A proline in a surface loop of Protein fraH, from Cyanophyceae, is the landmark of the site studied here: the starting antibody Fv surrounds its ring with aromatic side chains from both chains. Every structure below is a prediction, and every verdict on binding comes from scoring those predicted interfaces, with nothing measured.

The target sequence, which may be a single domain of the protein: MEMPQGLEIIHIGKPNEQIPPDLDVSGLPDADVVSRIHADIRNEAGIFYIEDVGSSNGTYINYNALSPGNRHRLRPGDRISLGKGDLVTFIFQLS

The starting design: VH: QVQLVQSGAEVQKPGASVKVSCKASGYTFTEGYINWVRQATGQGLEWMGWMNPRYGLTGYAQKFQGRVTLTRNTSISTAYMELTSLRSEDTAVYYCATLNLESDVINNPFQYWGQGTLVTVSS VL: DIQLTQSPSSLSASVGDSVTITCRASQGIKKNLAWYQQRPGKVPEVLIYAASNPQSGVPSRFSGSGSGTDFTLTISSLQPEDVATYYCQKLISTYWTFGQGTRLEIK

The two are predicted to dock like this:
């Protein structure tokens, strides 16, 4: 999945009234493991970070758990999994 | 320089509630989670919960679910911990703490701590 | 729920001694463990993160090791200022659990 252009913060999740997702995964297989407010990708002057914002099933970067409150500097090719079991997985790419 | 400054000591009766504040400075308040940890006299550290200041989202330790509420006021960079239905065993020092966001490791410990707030529950 | 058990609960040693404190997790946590020092009357301070990485400014006599379920903090050549309670902390998943603490006294 590629980053949406023009945003400083990209909200990942499913439709909700508080923080509508910019990357809506509700149409993907196994989206049930993904929280409505799951993760953020932040662009800080061309450096991208991902943060789990309090998901129920966790966020995993290259198979390592990223605990809430921590952030990870994303590099092209990083594997992002939403929830355990590698069911909803993206590869981070810059375009 | 990151600083967390907490409100002063409190004395409460059993059954009452207490609300401890934690004012943050030296970083962008909405970017750093606030964790709350307590320590009864002569006892260990006990994690209570985290609060995401940007969204107001929280996660609570099971032991405190239903009695603790973590909130914030972003306009004054302040986090709050409210504990209800106080009992004598809630007598403890309550700390707020946050992470070091500049680390390259994926999961960070609590690098910055408030000075602690003594809450005494006495009958 | 992943529990941490520290061992021993307390110990007494002499200046110059080498001591070892252990922390056992009930399930594997890879290297997602930190060690804290809390001196009497002070707030906790990070000693070791990611199981074995010393925090900036921490004396070289403090070292951490371990992965998975078994972790060790070693303090070589104890100094008088090392009187403190030491805690391990799990840095992964839903709960930021602390071990129960190990109180170190100097004879």
């Amino acid at each position: 999945m590629e980053m949406p252009q023009g945003l400083e913060i990209i909200h990942i999740g499913k439709p909700n009234e508080q923080i509508p997702p910019d990357l809506d995964v509700s149409g993907l297989p196994d989206a049930d493991v993904v929280s409505r407010i799951h993760a953020d990708i932040r662009n800080e002057a061309g450096i991208f970070y991902i943060e789990d914002v309090g998901s129920s099933n966790g966020t995993y970067i290259n198979y390592n758990a990223l605990s809430p409150g921590n952030r990870h500097r994303l590099r092209p090719g990083d594997r992002i999994s939403l929830g355990k079991g590698d069911l909803v997985t993206f590869i981070f790419q810059l375009s | 320089q990151v600083q967390l400054v907490q409100s002063g000591a409190e004395v409460q009766k059993p059954g009452a509630s207490v609300k401890v504040s934690c004012k943050a400075s030296g970083y962008t308040f909405t970017e750093g989670y606030i964790n709350w940890v307590r320590q009864a006299t002569g006892q260990g550290l006990e994690w209570m919960g985290w609060m995401n200041p940007r969204y107001g989202l929280t996660g609570y330790a099971q032991k405190f679910q239903g009695r603790v509420t973590l909130t914030r006021n972003t306009s004054i960079s302040t986090a709050y911990m409210e504990l209800t239905s106080l009992r004598s065993e809630d007598t403890a020092v309550y700390y707020c703490a946050t992470l070091n966001l500049e680390s390259d490791v994926i999961n960070n410990p609590f690098q910055y701590w408030g000075q602690g707030t003594l809450v005494t529950v006495s009958s | 729920d992943i529990q941490l058990t520290q061992s021993p609960s307390s110990l007494s040693a002499s200046v110059g001694d080498s001591v070892t404190i252990t922390c056992r997790a009930s399930q594997g946590i890879k290297k997602n463990l930190a060690w804290y020092q809390q001196r009497p009357g002070k707030v906790p301070e990070v000693l070791i993160y990611a199981a074995s990485n010393p925090q900036s400014g921490v004396p070289s006599r403090f070292s951490g090791s371990g992965s998975g379920t078994d972790f060790t903090l070693t303090i070589s050549s104890l100094q008088p200022e090392d009187v403190a309670t030491y805690y391990c902390q799990k840095l992964i998943s839903t709960y930021w659990t602390f071990g129960q603490g190990t109180r170190l006294e100097i004879k």

Numbering runs sequentially along each chain. Antibody residues are marked heavy-chain or light-chain, and unmarked residues belong to the target. The landmark proline is Pro68, and the site extends from its loop to a patch around His11, Asp40 and Val53. Each mutant is made from, and compared with, the best design so far, called the incumbent.

## Mutant 1: light-chain 30

Q: What does light-chain K30S do in CDR-L1?

A: It is predicted to be neutral. Light-chain Lys30 hydrogen-bonds to Asn64 and the backbone of Tyr63, whereas the short serine keeps no stable contact. These bonds seem to add little, perhaps because water satisfies such groups about as well. The starting design remains the incumbent.

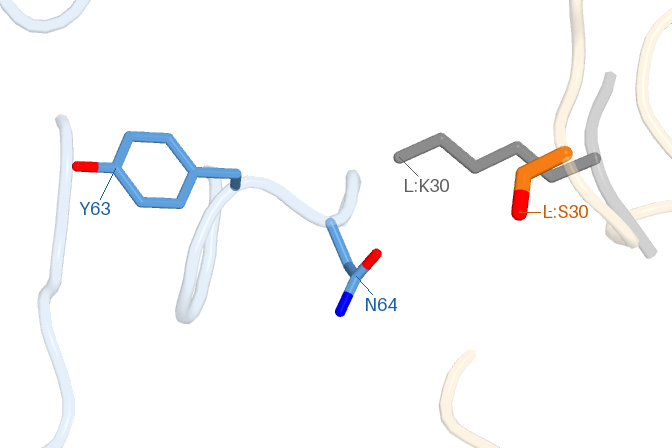
Light-chain K30S beside Tyr63 and Asn64, with the old side chain in gray, the new one in orange and target residues in blue. Here and below, any dashes link polar atoms that lie close in one sampled model; only those that persist from model to model count as bonds in the text.

## Mutant 2: heavy-chain 106

Q: How does heavy-chain I106L, in CDR-H3, compare?

A: The mutant is superior by the score. Heavy-chain Ile106 rests against Asn64 and Leu66, and leucine keeps both contacts while also reaching His72. The two side chains are isomers, but leucine branches one carbon farther from the backbone, which probably lets it cover more of this surface. The change is carried forward in the new incumbent.

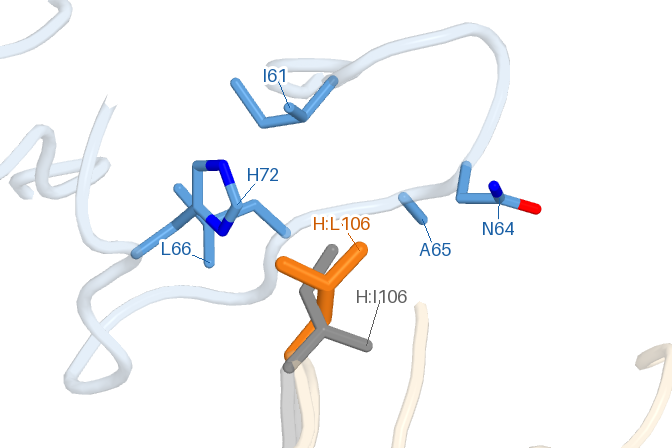
Heavy-chain I106L with Ile61, Asn64, Ala65, Leu66 and His72.

## Mutant 3: heavy-chain 106

Q: What follows from heavy-chain L106P?

A: The calculation disfavors it. Proline still touches Leu66, and its backbone hydrogen-bonds to Asn70 and the backbone of Ser67, but the packing against Asn64 and His72 is gone. Farther off, heavy-chain Tyr55 no longer packs against His11. The new bonds apparently do not make up for the shorter reach of the ring, and the leucine stays.

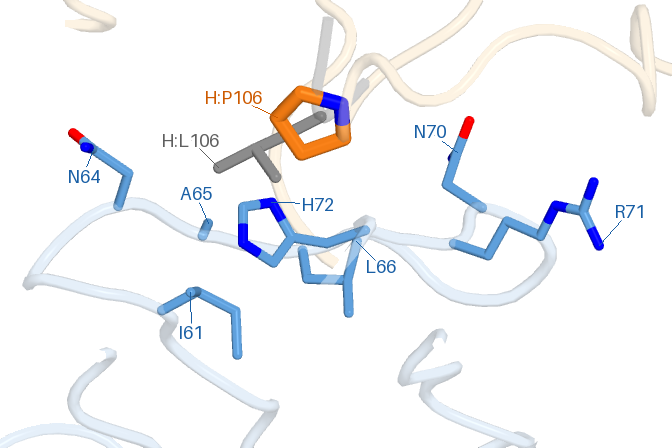
Heavy-chain L106P among target residues including Asn64, Leu66, Asn70 and His72.

## Mutant 4: heavy-chain 52 and 55

Q: How do heavy-chain N52W and Y55M fare together in CDR-H2?

A: The pair is predicted to be strongly deleterious, and no reliable binding pose emerges. In the incumbent, heavy-chain Asn52 only grazes Glu51 and Val53. Heavy-chain Tyr55 lies against His11, Ile19, Asp40 and Val53, hydrogen-bonds to Asp40, and bonds through its backbone to Gln18. Methionine lacks both the ring and the hydroxyl, and tryptophan may be too bulky for the asparagine's place, but this mutant cannot separate the two effects. Neither change is kept.

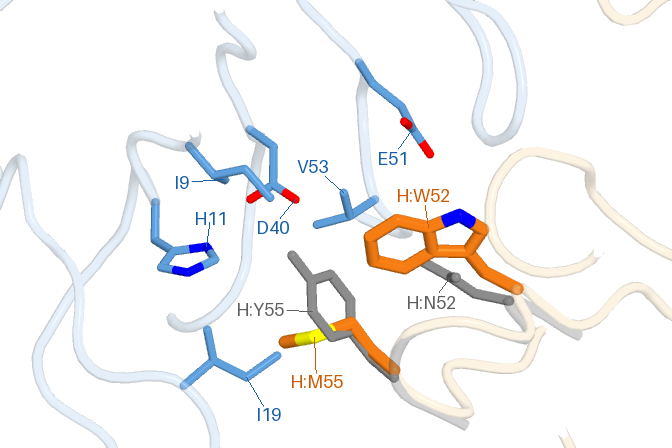
Heavy-chain N52W and Y55M laid onto the incumbent's pose, near His11, Ile19, Asp40, Glu51 and Val53.

## Mutant 5: heavy-chain 33

Q: What is the effect of heavy-chain Y33L in CDR-H1?

A: This mutant is far inferior by the score, and the prediction cannot place it on the target with confidence. Heavy-chain Tyr33 hydrogen-bonds to the backbone of Asp52 and Val53 while lying against Val53, Pro68 and Gly69. Leucine is shorter and has no hydroxyl, so it plausibly removes a link between two target loops that matters in this background. The incumbent stands.

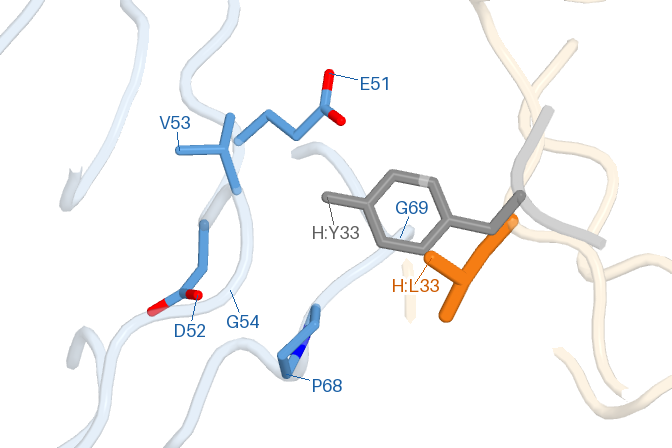
Heavy-chain Y33L laid onto the incumbent's pose, near Asp52, Val53, Pro68 and Gly69.

## Mutant 6: heavy-chain 33 and 99

Q: And if heavy-chain Y33L is combined with heavy-chain L99M?

A: The calculation strongly disfavors the combination, again finding no trustworthy pose. Heavy-chain Leu99, in CDR-H3, sits against Gly69 and Asn70, and the more flexible methionine does not offset the loss of the tyrosine. Since Y33L alone already fares so poorly, little can be learned about methionine itself. Both changes are dropped.

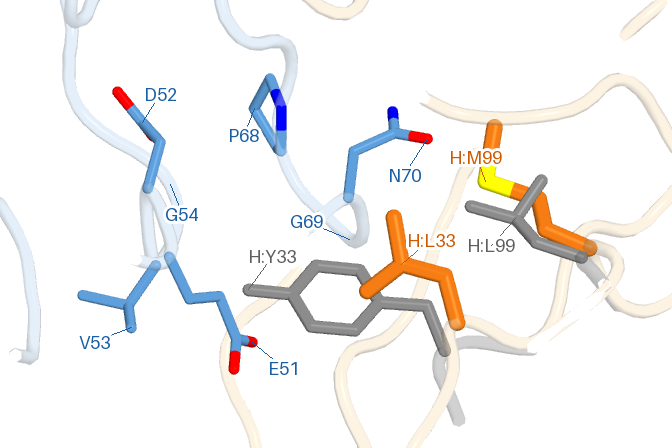
Heavy-chain Y33L and L99M laid onto the incumbent's pose, near Val53, Pro68, Gly69 and Asn70.

## Mutant 7: heavy-chain 33 and light-chain 93

Q: What about heavy-chain Y33L together with light-chain S93D?

A: This pair is predicted to be beneficial. Heavy-chain Leu33 keeps the packing against Pro68 and Gly69 but gives up the tyrosine's contacts with Asp52 and Val53. In CDR-L3, light-chain Ser93 only brushes Ser67 and Pro68, and the aspartate is similarly peripheral, adding a faint contact with Tyr60. Elsewhere, heavy-chain Leu57 now meets Val53, and heavy-chain Tyr55 gains packing against Ile37 while losing it against His11.

Comparison with mutant 5 shows that the aspartate makes the difference when heavy-chain Leu33 is present, although its sparse contacts do not explain why. It is not tested alone, so whether the leucine contributes is unknown. Both changes enter the new incumbent.

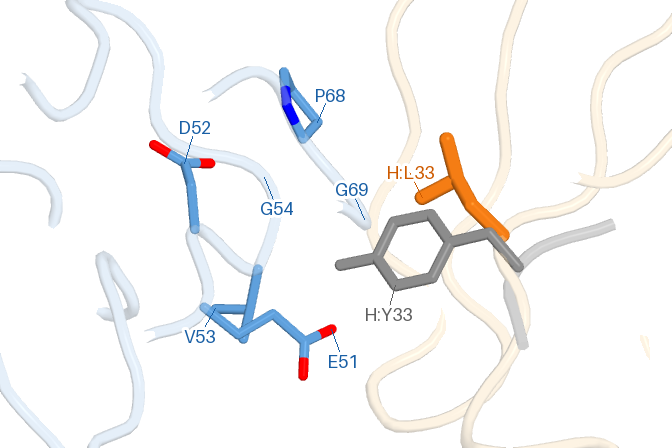
Heavy-chain Y33L with Asp52, Val53, Gly54, Pro68 and Gly69.

## Mutant 8: heavy-chain 54

Q: What happens with heavy-chain R54E, a charge reversal in CDR-H2?

A: It is strongly disfavored by the calculation. In the incumbent, heavy-chain Arg54 lies near the like-charged Arg42 but forms salt bridges with Asp40 and Glu51. With glutamate, the antibody adopts another pose and the residue has no lasting contact. The two acids probably outweigh the one arginine, making this a poor place for a negative charge. Heavy-chain Arg54 is retained.

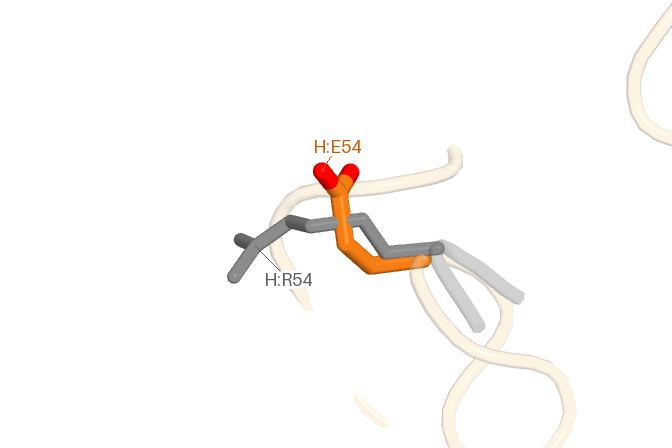
Heavy-chain R54E, with the incumbent laid onto the new pose and no target residue close enough to draw.

## Mutant 9: heavy-chain 106 and light-chain 94

Q: How does heavy-chain L106I perform alongside light-chain T94V?

A: The mutant is inferior by the score. Heavy-chain Leu106 now covers Asn64, Ala65, Leu66 and His72, of which isoleucine keeps only the last two. In CDR-L3, light-chain Thr94 skims Ser55 and Ser56, and valine does the same while also skimming Pro68. Light-chain Asp93 gains a bond from its backbone to Ser67. The reduced packing agrees with mutant 2, though the valine may share responsibility. The incumbent is unchanged.

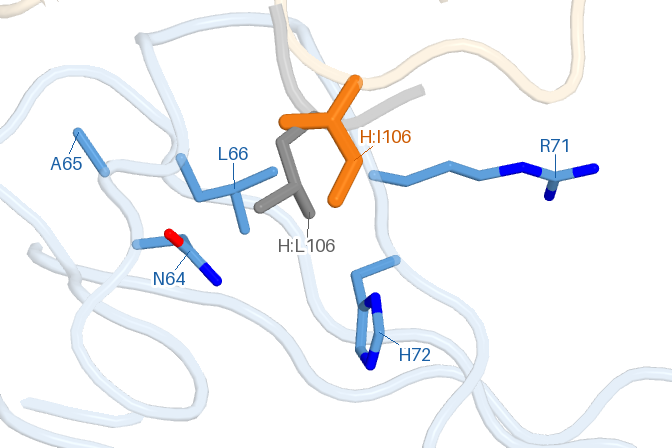
Heavy-chain L106I with Asn64, Ala65, Leu66, Arg71 and His72.

## Mutant 10: heavy-chain 50 and 106

Q: What do heavy-chain W50Q and L106F do together?

A: Their predicted effect is strongly deleterious. Heavy-chain Trp50, in CDR-H2, presses against Gly54 and Pro68, which glutamine hardly reaches. Heavy-chain Phe106 keeps all the leucine's partners and adds Ile61. A flat aromatic face suits glycine and proline, so losing the tryptophan is the likelier cause, but crowding by phenylalanine cannot be excluded. Neither change is adopted.

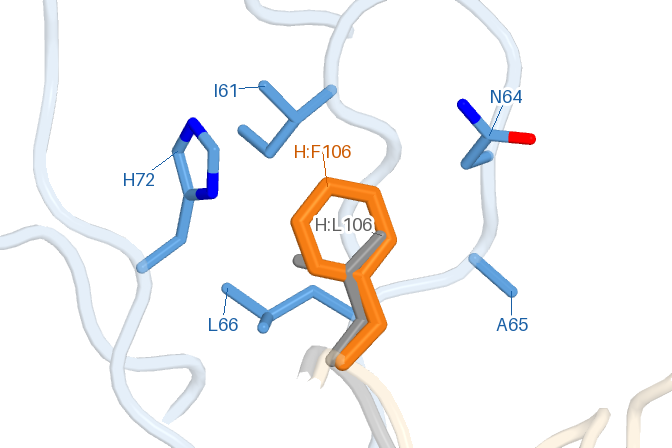
Heavy-chain L106F with Ile61, Asn64, Ala65, Leu66 and His72.

## Mutant 11: heavy-chain 55 and light-chain 30

Q: Where does heavy-chain Y55L with light-chain K30R rank?

A: It is far inferior by the score, and the antibody docks differently. In the incumbent, heavy-chain Tyr55 hydrogen-bonds to His11 and Asp40 and nestles against Ile19, Ile37, Asp40 and Val53, whereas the leucine merely grazes Gly46. Light-chain Arg30 leaves Tyr63 and Asn64 for a spot against Gly69 and near Arg42, forming a salt bridge with Glu51. That bridge belongs to a poorly rated pose and is no evidence of a gain. The lost tyrosine is the more plausible cause, though it is not isolated here, and the incumbent holds.

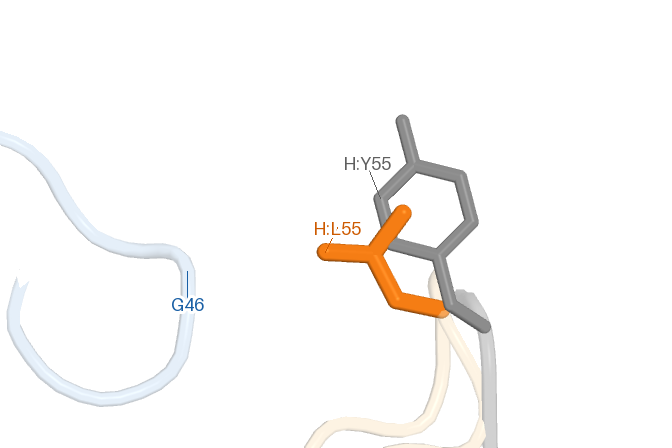
Heavy-chain Y55L near Gly46, with the incumbent laid onto the new pose.

## Mutant 12: heavy-chain 106 and 108

Q: What comes of heavy-chain L106R and N108D in CDR-H3?

A: The calculation disfavors them by a wide margin, and the pose shifts. Arginine trades the leucine's packing for glancing contacts with Arg71 and His72. Heavy-chain Asn108 hydrogen-bonds to Asn70 through both side chain and backbone, while aspartate holds no consistent contact. One change puts a charge where nonpolar packing was, and the other removes an amide's hydrogen-bond donor, so either could be responsible. Both are discarded.

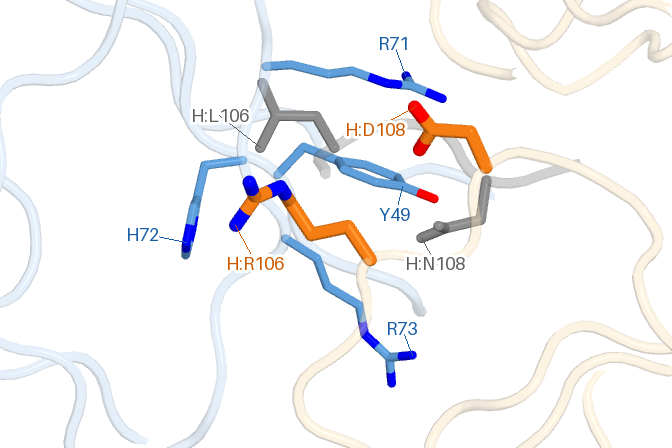
Heavy-chain L106R and N108D near Tyr49, Arg71, His72 and Arg73, with the incumbent laid onto the new pose.

## Mutant 13: heavy-chain 55

Q: What does heavy-chain Y55F do on its own?

A: It is predicted to be strongly deleterious. The antibody moves to another pose, in which phenylalanine has no stable target contact. Only the hydroxyl is removed, which suggests that the hydrogen bonds to His11 and Asp40 are what hold the ring in place. The tyrosine stays.

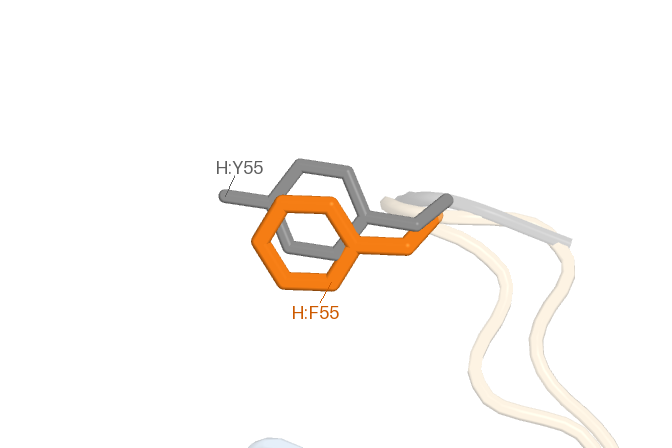
Heavy-chain Y55F, with the incumbent laid onto the new pose and no target residue within drawing range.

## Mutant 14: heavy-chain 55 and 106

Q: How does the pairing of heavy-chain Y55L and L106Q turn out?

A: By the score it is greatly inferior. Heavy-chain Leu55 keeps none of the tyrosine's contacts, and heavy-chain Gln106 only brushes Asn70 and Arg71 instead of covering the surface around Leu66. Heavy-chain Trp50 also loses its packing against Pro68. Both ends of the interface appear loosened, so the loss cannot be assigned to one change. The incumbent remains.

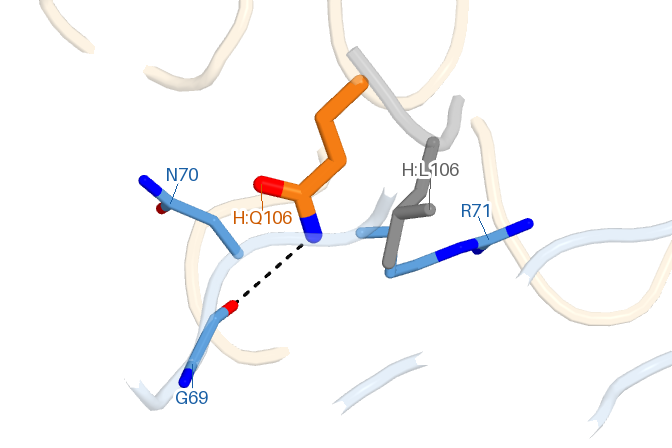
Heavy-chain L106Q near Gly69, Asn70 and Arg71, with the incumbent laid onto the new pose.

## Mutant 15: heavy-chain 55

Q: What is the verdict on heavy-chain Y55M alone?

A: The calculation strongly disfavors it. The pose changes, and methionine finds no steady partner. Like leucine and phenylalanine, it offers nonpolar bulk without a hydroxyl to pair with His11 and Asp40, which may be why every mutant containing one of them here fares so poorly. The change is not kept.

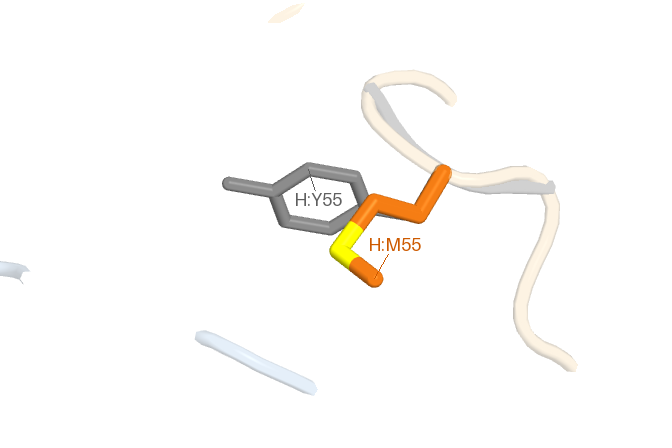
Heavy-chain Y55M, with the incumbent laid onto the new pose and no target residue near enough to show.

## What the target wants

The best design overall is mutant 7, which carries heavy-chain Y33L and I106L and light-chain S93D. It is far superior to the starting design by the score, and its predicted interface is moderately confident.

The final sequences: VH: QVQLVQSGAEVQKPGASVKVSCKASGYTFTEGLINWVRQATGQGLEWMGWMNPRYGLTGYAQKFQGRVTLTRNTSISTAYMELTSLRSEDTAVYYCATLNLESDVLNNPFQYWGQGTLVTVSS VL: DIQLTQSPSSLSASVGDSVTITCRASQGIKKNLAWYQQRPGKVPEVLIYAASNPQSGVPSRFSGSGSGTDFTLTISSLQPEDVATYYCQKLIDTYWTFGQGTRLEIK

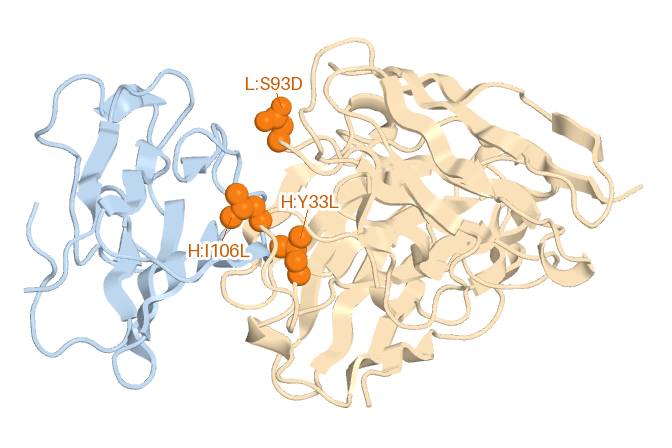
The whole final complex, with the target in pale blue, the antibody in pale orange and side chains that differ from the start as orange spheres.

The predictions most clearly favor two CDR-H2 residues: tyrosine at heavy-chain 55, with its hydroxyl bonded to His11 and Asp40 and its ring among Ile19, Ile37 and Val53, and arginine at heavy-chain 54, facing Asp40 and Glu51. At heavy-chain 106 they favor leucine, spanning Asn64 to Leu66 and His72, over isoleucine or proline.

Around Pro68, the favored design uses heavy-chain Trp50 and Leu33 and light-chain Trp96, with heavy-chain Asn107 and Asn108 bonding to Ser67 and Asn70. Of these, heavy-chain Trp50 and Asn108 are replaced only in double mutants, and heavy-chain Asn107 and light-chain Trp96 are untested. Light-chain Lys30 appears dispensable, at least in the starting design.

The calculations argue against a purely nonpolar side chain at heavy-chain 55, an acid at heavy-chain 54 and, less certainly, a polar or charged residue at heavy-chain 106. They favor leucine at heavy-chain 33 only in the company of light-chain Asp93, so those two changes are best carried together.